The target was an ACT domain-containing protein from Phycisphaerales: MSQLVITAVGSDRPGLVDAFTGFLHDAGANIADSRMINLRGQFAILILVEADSDDVIRRIANEAVDAGNEVGLEVRIAGDKSIETRMQGQPYRVKVFAMDQPGIVHRVTHLLHQLKVNIEELATNLSAGSYSGTPLFTMNMLITIPRDVPVKQLKLELETLCDELNCDVDVDPATA

The starting design was a minibinder of 65 residues: DRRDIYIVEATIRDEDTGESVDLTFRFDSEADAQLMLAMLVELREQFQEAAPDANFSLEARIRRQ

Modelled complex:
Amino acid sequence: MSQLVITAVGSDRPGLVDAFTGFLHDAGANIADSRMINLRGQFAILILVEADSDDVIRRIANEAVDAGNEVGLEVRIAGDKSIETRMQGQPYRVKVFAMDQPGIVHRVTHLLHQLKVNIEELATNLSAGSYSGTPLFTMNMLITIPRDVPVKQLKLELETLCDELNCDVDVDPATA
Amino acid sequence: DRRDIYIVEATIRDEDTGESVDLTFRFDSEADAQLMLAMLVELREQFQEAAPDANFSLEARIRRQ
Repeated sequence: MSQLVITAVGSDRPGLVDAFTGFLHDAGANIADSRMINLRGQFAILILVEADSDDVIRRIANEAVDAGNEVGLEVRIAGDKSIETRMQGQPYRVKVFAMDQPGIVHRVTHLLHQLKVNIEELATNLSAGSYSGTPLFTMNMLITIPRDVPVKQLKLELETLCDELNCDVDVDPATA
Repeated sequence: DRRDIYIVEATIRDEDTGESVDLTFRFDSEADAQLMLAMLVELREQFQEAAPDANFSLEARIRRQ
């Protein structure tokens, strides 16, 4: 049983769900869970999709963005990526500070995912900044670094990414 | 019969209005919980892109039950 998680965001609700879920059913998938969300006039749906066949999952991954666009939904998809749970790791706290926040949360969490690092907690905050008028963005994460991932390497990769994004990052051991 | 259950708890908040949505999901694997957390990050980004003048925040955690 293979899984996908799908997010879809748009401004029109009633017919959109039926049309998009129709596509998923026609592709041969089962909708295992879904949640509809309204926030600031934006409609969103989170969908957990299951299928018995990798062919069905691949079809959905290849076609769902276009299927969503046809009905006015901006769709994003992530597939099942196995994270080994046999190895325990050490907890670390990652703090990111920036005056500008486009893409920081996505880029940092994506890097951690690529490195097979689990995220246990994540919180973002945007506060009134200095007189310059630029708000201060912060992101605070509790992560578990597997034993076979060198902490110095992880820290270097985070620092390199944050230099590209013009943000600061602190990586410190977390005390439970 | 006993298996680990992973709970994803999240809040997406419009910091300008205080309006928020609370979400809770249960999974029987940590990999699926991490996948959901990644997609909650994507959802927050989608809200932010759709309303660039807004300030959306995300709080999320994964706990084992």

The site had two main parts. On one side, a target sheet presented Val5, Thr7, Ile37, Leu39 and Leu46, bordered by Arg40, Glu74 and Arg76. On the other, the target strand from Glu120 to Thr124 lay beside a helix bearing Val105 and His106. The binder set its helix between the two and paired its third strand with that target strand.

All the complexes were modeled, so every contact and binding outcome was a prediction rather than a measurement. Each trial made swaps in the best binder so far, the working design, and was compared with it.

The first trial was Leu23Ala/Glu42Pro/Arg44His, and predicted affinity fell sharply. Binder Glu42 had formed a salt bridge with target Arg76 and a hydrogen bond with target His106. Proline made neither and, lacking a backbone NH, may have strained the helix. Ala23 no longer reached target Ile37, and His44 lost arginine's hydrogen bond to target Gln101.

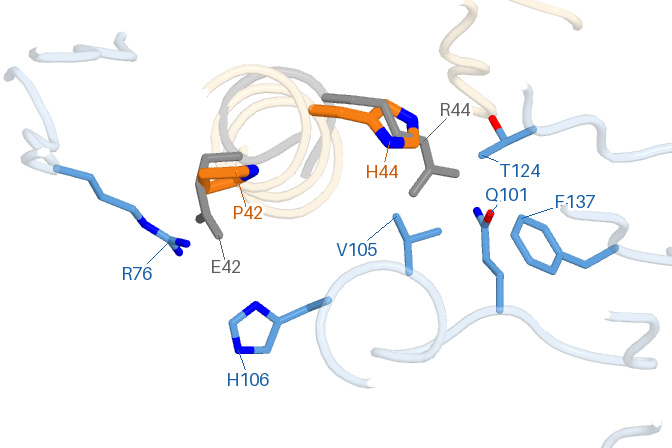
Glu42Pro/Arg44His near target Arg76, Gln101 and His106, with old side chains gray, new ones orange and target residues blue. Here and below, any dashes link polar atoms that lie close in one sampled model; the text counts only contacts that most of the models share.

Phe27Met/Phe47Ser left predicted binding about level. Binder Phe27 had only grazed target Leu48, so there was little to lose. Phe47, however, had nestled against target Ile37, Leu39, Gln42 and Ala44, and serine gave up most of that. The contacts did not explain why this cost so little. The starting design stayed in place.

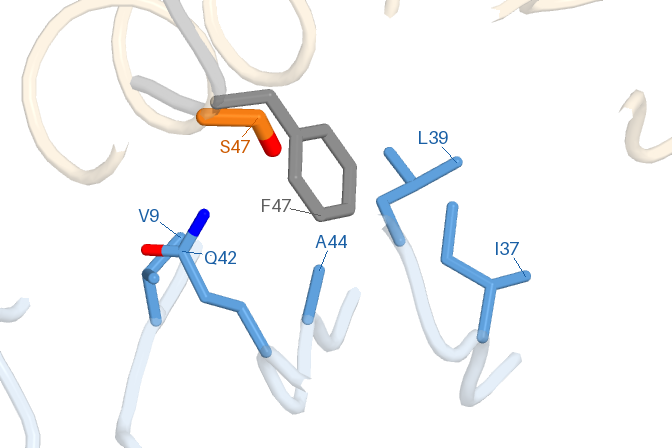
Phe47Ser beside target Ile37, Leu39, Gln42 and Ala44.

With Leu35Phe/Glu45Phe/Ser57His, computed binding went down a long way. Binder Leu35 had rested on target Val5, Ala78 and Gly79, whereas the larger ring lay toward Arg76 and Ile77, perhaps because it fitted the original spot poorly. Phe45 met target Pro102 instead of His106. A new hydrogen bond from His57 to the backbone of target Thr124 did not rescue the combination.

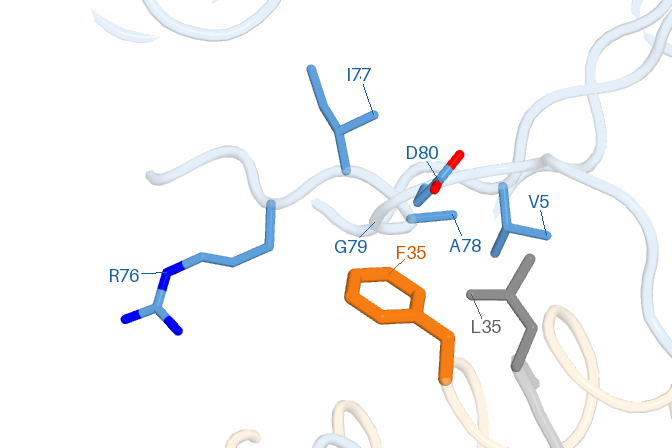
Leu35Phe among target Val5, Arg76, Ile77 and Ala78.

Phe27Met/Glu49Thr scored about the same as the working design and was not kept. Binder Glu49 had been salt-bridged to target Arg76 but also close to the negative charge of target Glu74. Threonine removed both the attraction and the repulsion, which may have roughly canceled.

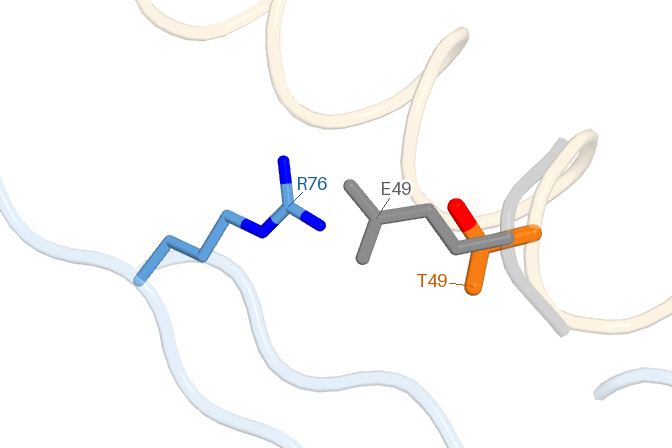
Glu49Thr next to target Arg76.

Predicted binding was weaker for Glu19Tyr/Gln46Asp/Ala50His. Binder Gln46 had hydrogen-bonded to target Thr7 and Glu74 while lying against Val9. The shorter aspartate, whose side chain cannot donate a hydrogen bond, traded that network for a salt bridge with target Arg76 and a backbone bond to Gln42. Tyr19 lost glutamate's hold on target Leu39 and Arg40, although His50 added hydrogen bonds to target Arg40 and Gln42.

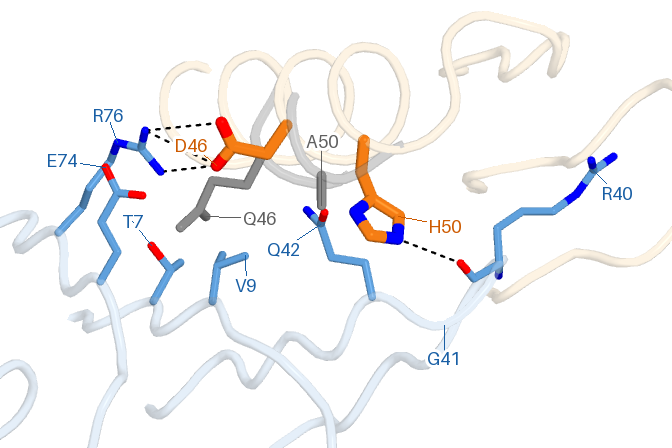
Gln46Asp/Ala50His with target Thr7, Arg40, Gln42, Glu74 and Arg76.

Next came Val21Ile/Arg44Leu/Ala60Lys, and predicted affinity decreased greatly. Ile21 reached target Leu39 as well as Ile37, but Leu44 found no lasting partner and the binder shifted. Binder Ala60 had paired backbone to backbone with target Leu122, and that bond vanished with lysine. A long, charged side chain may have been hard to accommodate where the strands met.

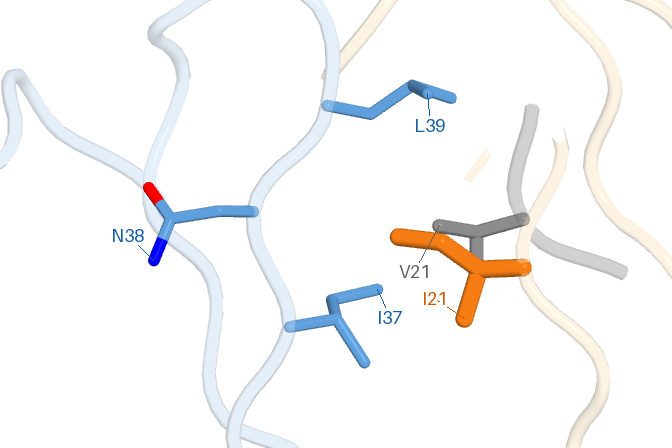
Val21Ile against target Ile37 and Leu39.

Gln34Phe/Leu40Arg/Ser57Asn scored far below the working design. The model could not place this binder reliably, so only the old contacts offered clues. Binder Gln34 had hydrogen-bonded to the backbone of target Ile119, which a phenyl ring cannot do, and Arg40 put a charge where leucine had brushed the hydrophobic target Leu46. Either could have contributed.

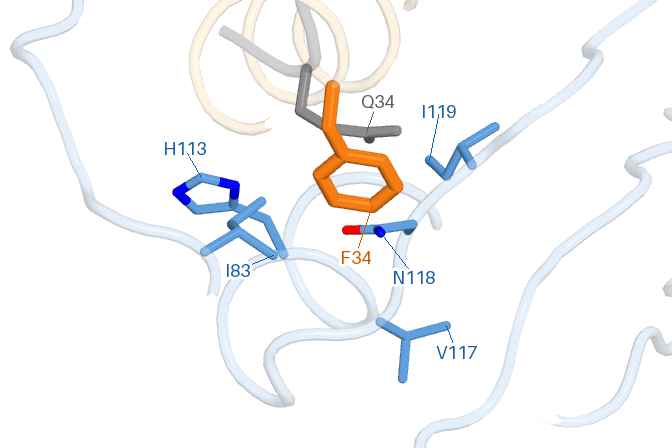
Gln34Phe, laid onto the earlier design's pose, near target Ile83, Asn118 and Ile119.

For Glu30Gln/Ala31Gly/Ala51Glu, predicted affinity rose. Binder Glu30 had sat near the like charge of target Glu120, and neutral glutamine removed that conflict while staying against target Thr85 and Asn118. Gly31 made backbone hydrogen bonds with target Ser82 and Ile83, perhaps because losing the methyl group let that loop approach. Glu51 reached target Arg40, where alanine had made no lasting contact. The credit could not be divided, and all three swaps entered the working design.

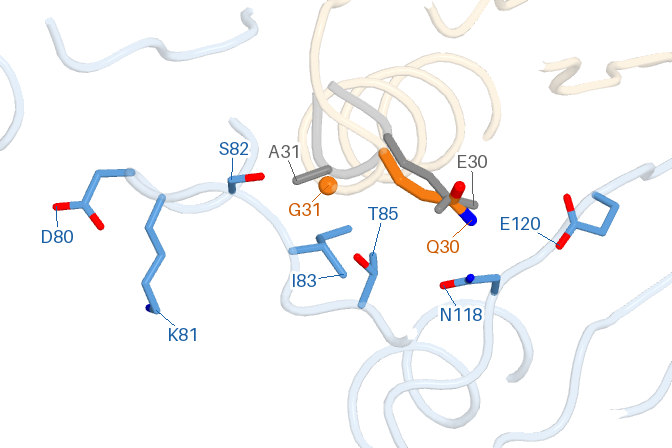
Glu30Gln/Ala31Gly beside target Ser82, Ile83, Thr85, Asn118 and Glu120.

Leu23Arg/Gln34Tyr/Gln46Glu made predicted binding much weaker. Tyr34 hydrogen-bonded to target Glu120 but gave up glutamine's bonds to His113 and the Ile119 backbone. Glu46 gained a salt bridge with target Arg76, yet lost the bond to Thr7 and brought a negative charge close to Glu74. Arg23 exchanged leucine's packing against target Arg35 and Ile37 for a bond to the backbone of target Met36. The new polar contacts seemed poor substitutes for the old fit.

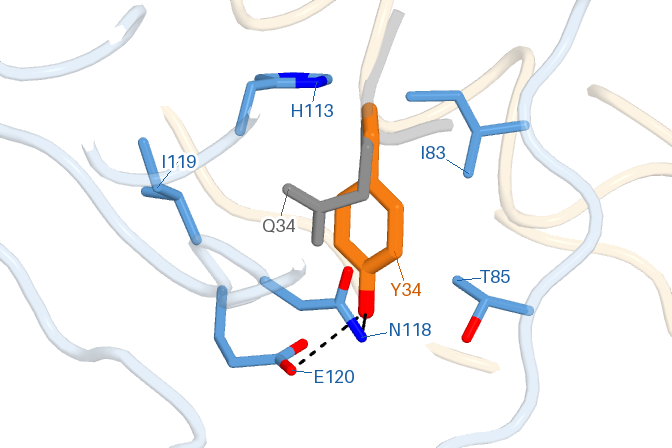
Gln34Tyr with target His113, Asn118, Ile119 and Glu120.

Computed binding went down with Leu35Glu/Met39Ala/Gln46Leu. Binder Leu46 filled much the same place as glutamine but without the hydrogen bonds to target Thr7 and Glu74, suggesting that shape alone was not enough. Glu35 put a charge on target Val5 and lost Ala78 and Ile83. Of methionine's broad contact with the target sheet, Ala39 retained only Val5.

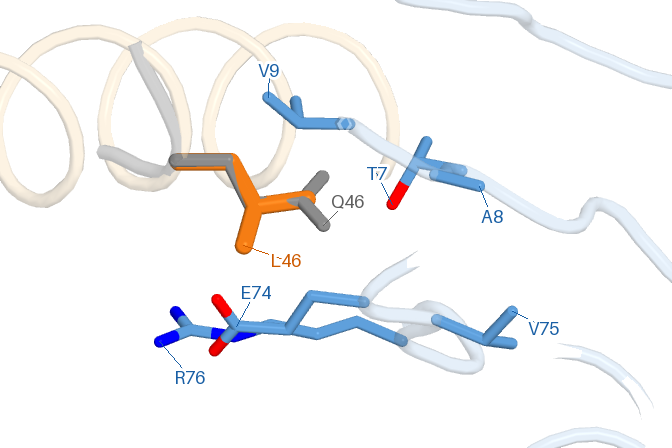
Gln46Leu among target Thr7, Val9, Glu74 and Arg76.

Gly31Met/Phe56Gln/Ile62Asn brought a large fall in predicted affinity. No dependable binding position emerged. Binder Gly31 had lain close to target Ser82 and Ile83, where methionine may have been too bulky. Phe56 had covered target Leu39 and Arg40, and the Ile62 backbone had paired with target Glu120. Making both polar may have undermined the binder's third strand.

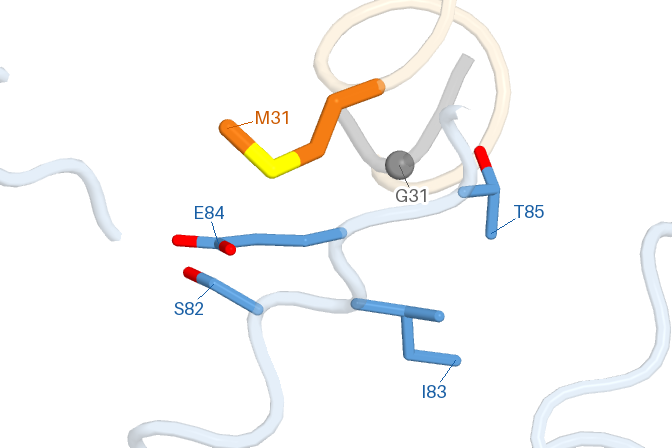
Gly31Met next to target Ser82, Ile83 and Thr85.

Ile12Val/Arg61Tyr/Ile62Gly also scored far below the working design. Binder Val12 still met target Leu39, and Tyr61 still lay against target Glu121, though without arginine's complementary charge. The clearest change was that Gly62 lost the backbone pairing with target Glu120. Glycine is flexible and favors strands poorly, so the end of this strand may have frayed.

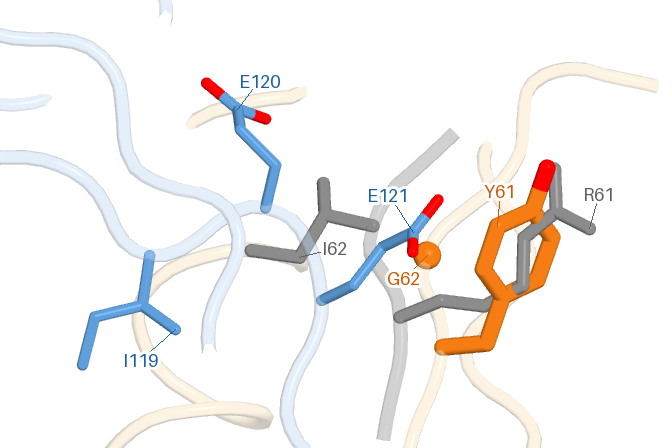
Arg61Tyr/Ile62Gly alongside target Ile119, Glu120 and Glu121.

With Asp16Glu/Phe25Met/Ala38Asn, predicted affinity decreased steeply. Binder Glu16 preserved the salt bridge to target Arg40. Met25 stayed on target Arg35 but left the hydrophobic Leu46 for Asp33. Asn38 only skimmed target Thr109, His113 and Ile119, while nearby binder Gln34 lost its bond to His113. Poorer packing and a disturbed helix were both plausible causes.

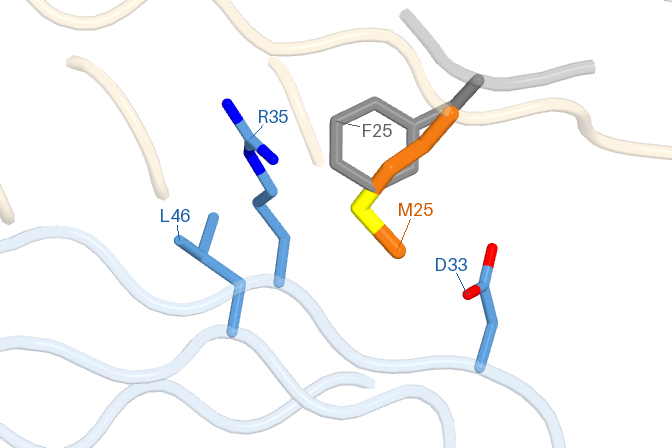
Phe25Met near target Asp33, Arg35 and Leu46.

Gly31Ala/Glu42Val produced no real change in computed binding and was set aside. Binder Ala31 lost glycine's backbone bonds to the target loop. Val42 still touched target Arg76, but without the salt bridge or the hydrogen bond to His106. Either these bonds were worth little on balance, or gains such as binder Val41 meeting target His106 offset them.

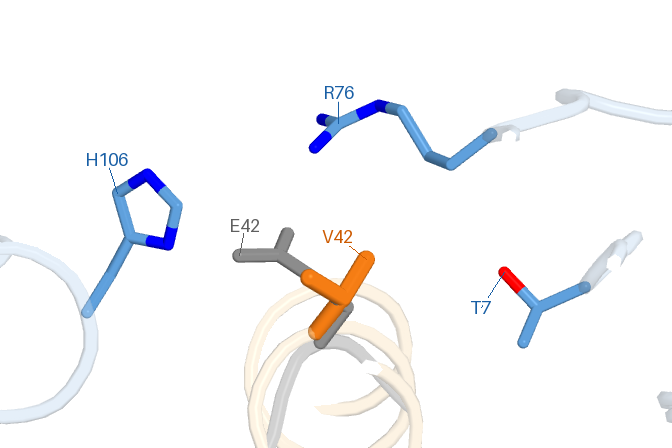
Glu42Val with target Thr7, Arg76 and His106.

Predicted binding was far weaker for Met39Trp/Phe47Ser/Ala60Lys. The complex was too uncertain to read new contacts from. Binder Met39 had lain over target Val5, Thr7 and Ala78, where rigid tryptophan may not have fitted. Phe47Ser had been tolerated earlier, while Ala60Lys had already accompanied a loss of strand pairing, so suspicion fell mainly on the tryptophan and lysine.

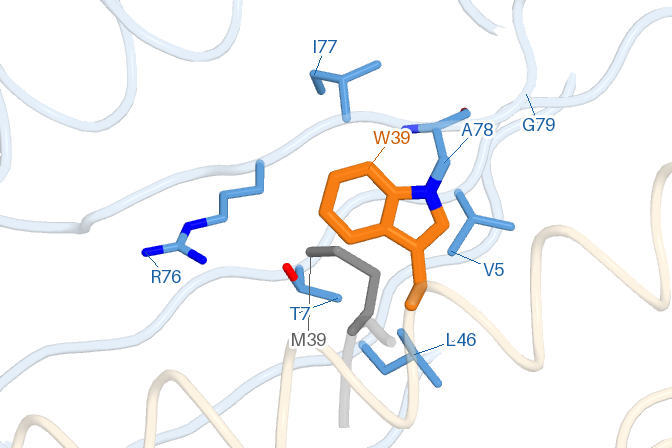
Met39Trp over target Val5, Thr7, Arg76 and Ala78.

Gln30Asn/Met39Ala increased predicted affinity. The shorter binder Asn30 hydrogen-bonded to target Thr85 and Asn118, which glutamine had only leaned against, and also touched Met87. Nearby, binder Asp32 gained a bond to target Gln3. Ala39 surrendered most of methionine's packing, so that bulk was apparently dispensable here. This suggested that the earlier setback involving Met39Ala owed more to its partners, Leu35Glu and Gln46Leu. Both new swaps joined the working design.

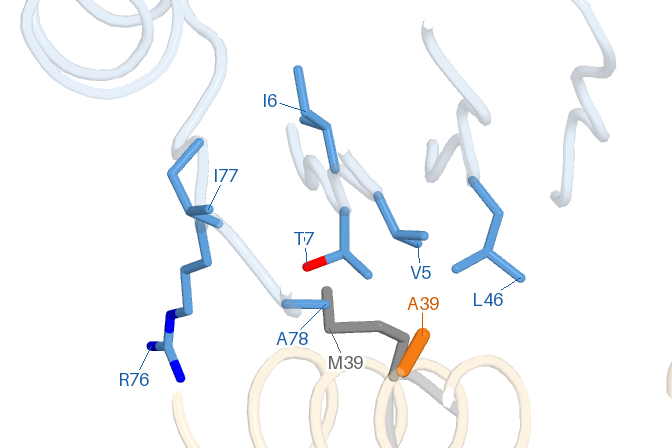
Met39Ala above target Val5, Thr7, Leu46 and Ala78.

Glu42Val/Arg44Tyr/Glu59Lys scored above the working design and was kept. Binder Arg44 had by then only grazed target Thr124 and Phe137, whereas tyrosine lay against Thr124 and hydrogen-bonded to it. Val42 exchanged a salt bridge for packing against target Arg76 and Ala78, and binder Glu45 engaged target Gly103 and His106. Lys59 touched target Ala123 just as glutamate had, though its charge may have suited nearby target Glu121 better. Tyrosine offered the most visible explanation, but it was never tested alone.

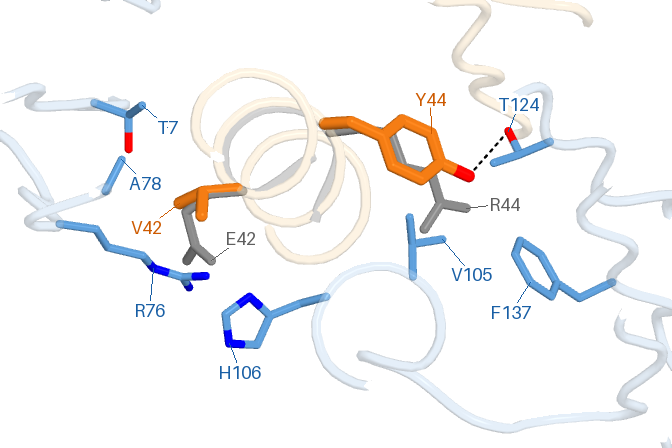
Glu42Val/Arg44Tyr with target Arg76, Ala78, His106 and Thr124.

That design was the best overall, with a confidently modeled interface and predicted binding far stronger than at the start. It carried Glu30Asn/Ala31Gly/Met39Ala/Glu42Val/Arg44Tyr/Ala51Glu/Glu59Lys: DRRDIYIVEATIRDEDTGESVDLTFRFDSNGDAQLMLAALVVLYEQFQEAEPDANFSLKARIRRQ

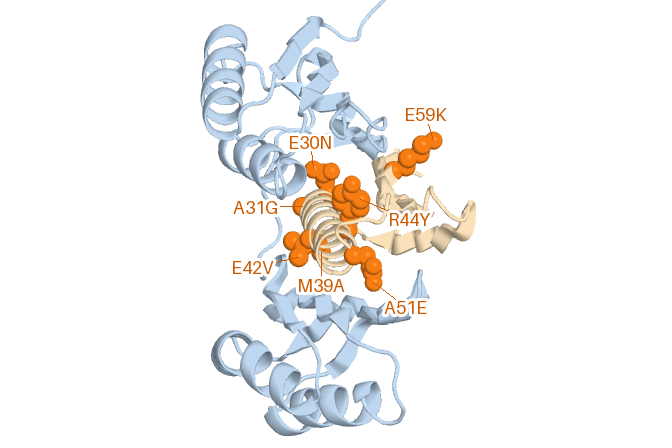
The whole final complex, with the target pale blue, the binder pale orange and side chains that differ from the start as orange spheres.

So what did this target want? Because swaps came in groups, the lessons were patterns. The predictions favored an intact binder strand from Leu58 to Ile62, paired with target Glu120 to Thr124, with small Ala60 and strand-forming Ile62. They favored hydrophobic binder residues over the target sheet, notably Leu23, Phe25, Leu35 and Phe56, and acidic ones at 14, 16 and 51 around target Arg40.

Along the binder helix, they favored glutamine at 34 and 46, bonding to the target Ile119 backbone and to Thr7 and Glu74, respectively. The best combination also had a short neutral amide at binder position 30, small residues at 31 and 39, valine at 42 and tyrosine at 44. Phe47 and the salt bridges from binder positions 42 and 49 seemed less essential than they looked.

The predictions disfavored designs with proline at binder position 42, large side chains at 31 or 60, aromatic rings at 34, 35 or 39, an acid at 35 or 46, or glycine or asparagine at 62.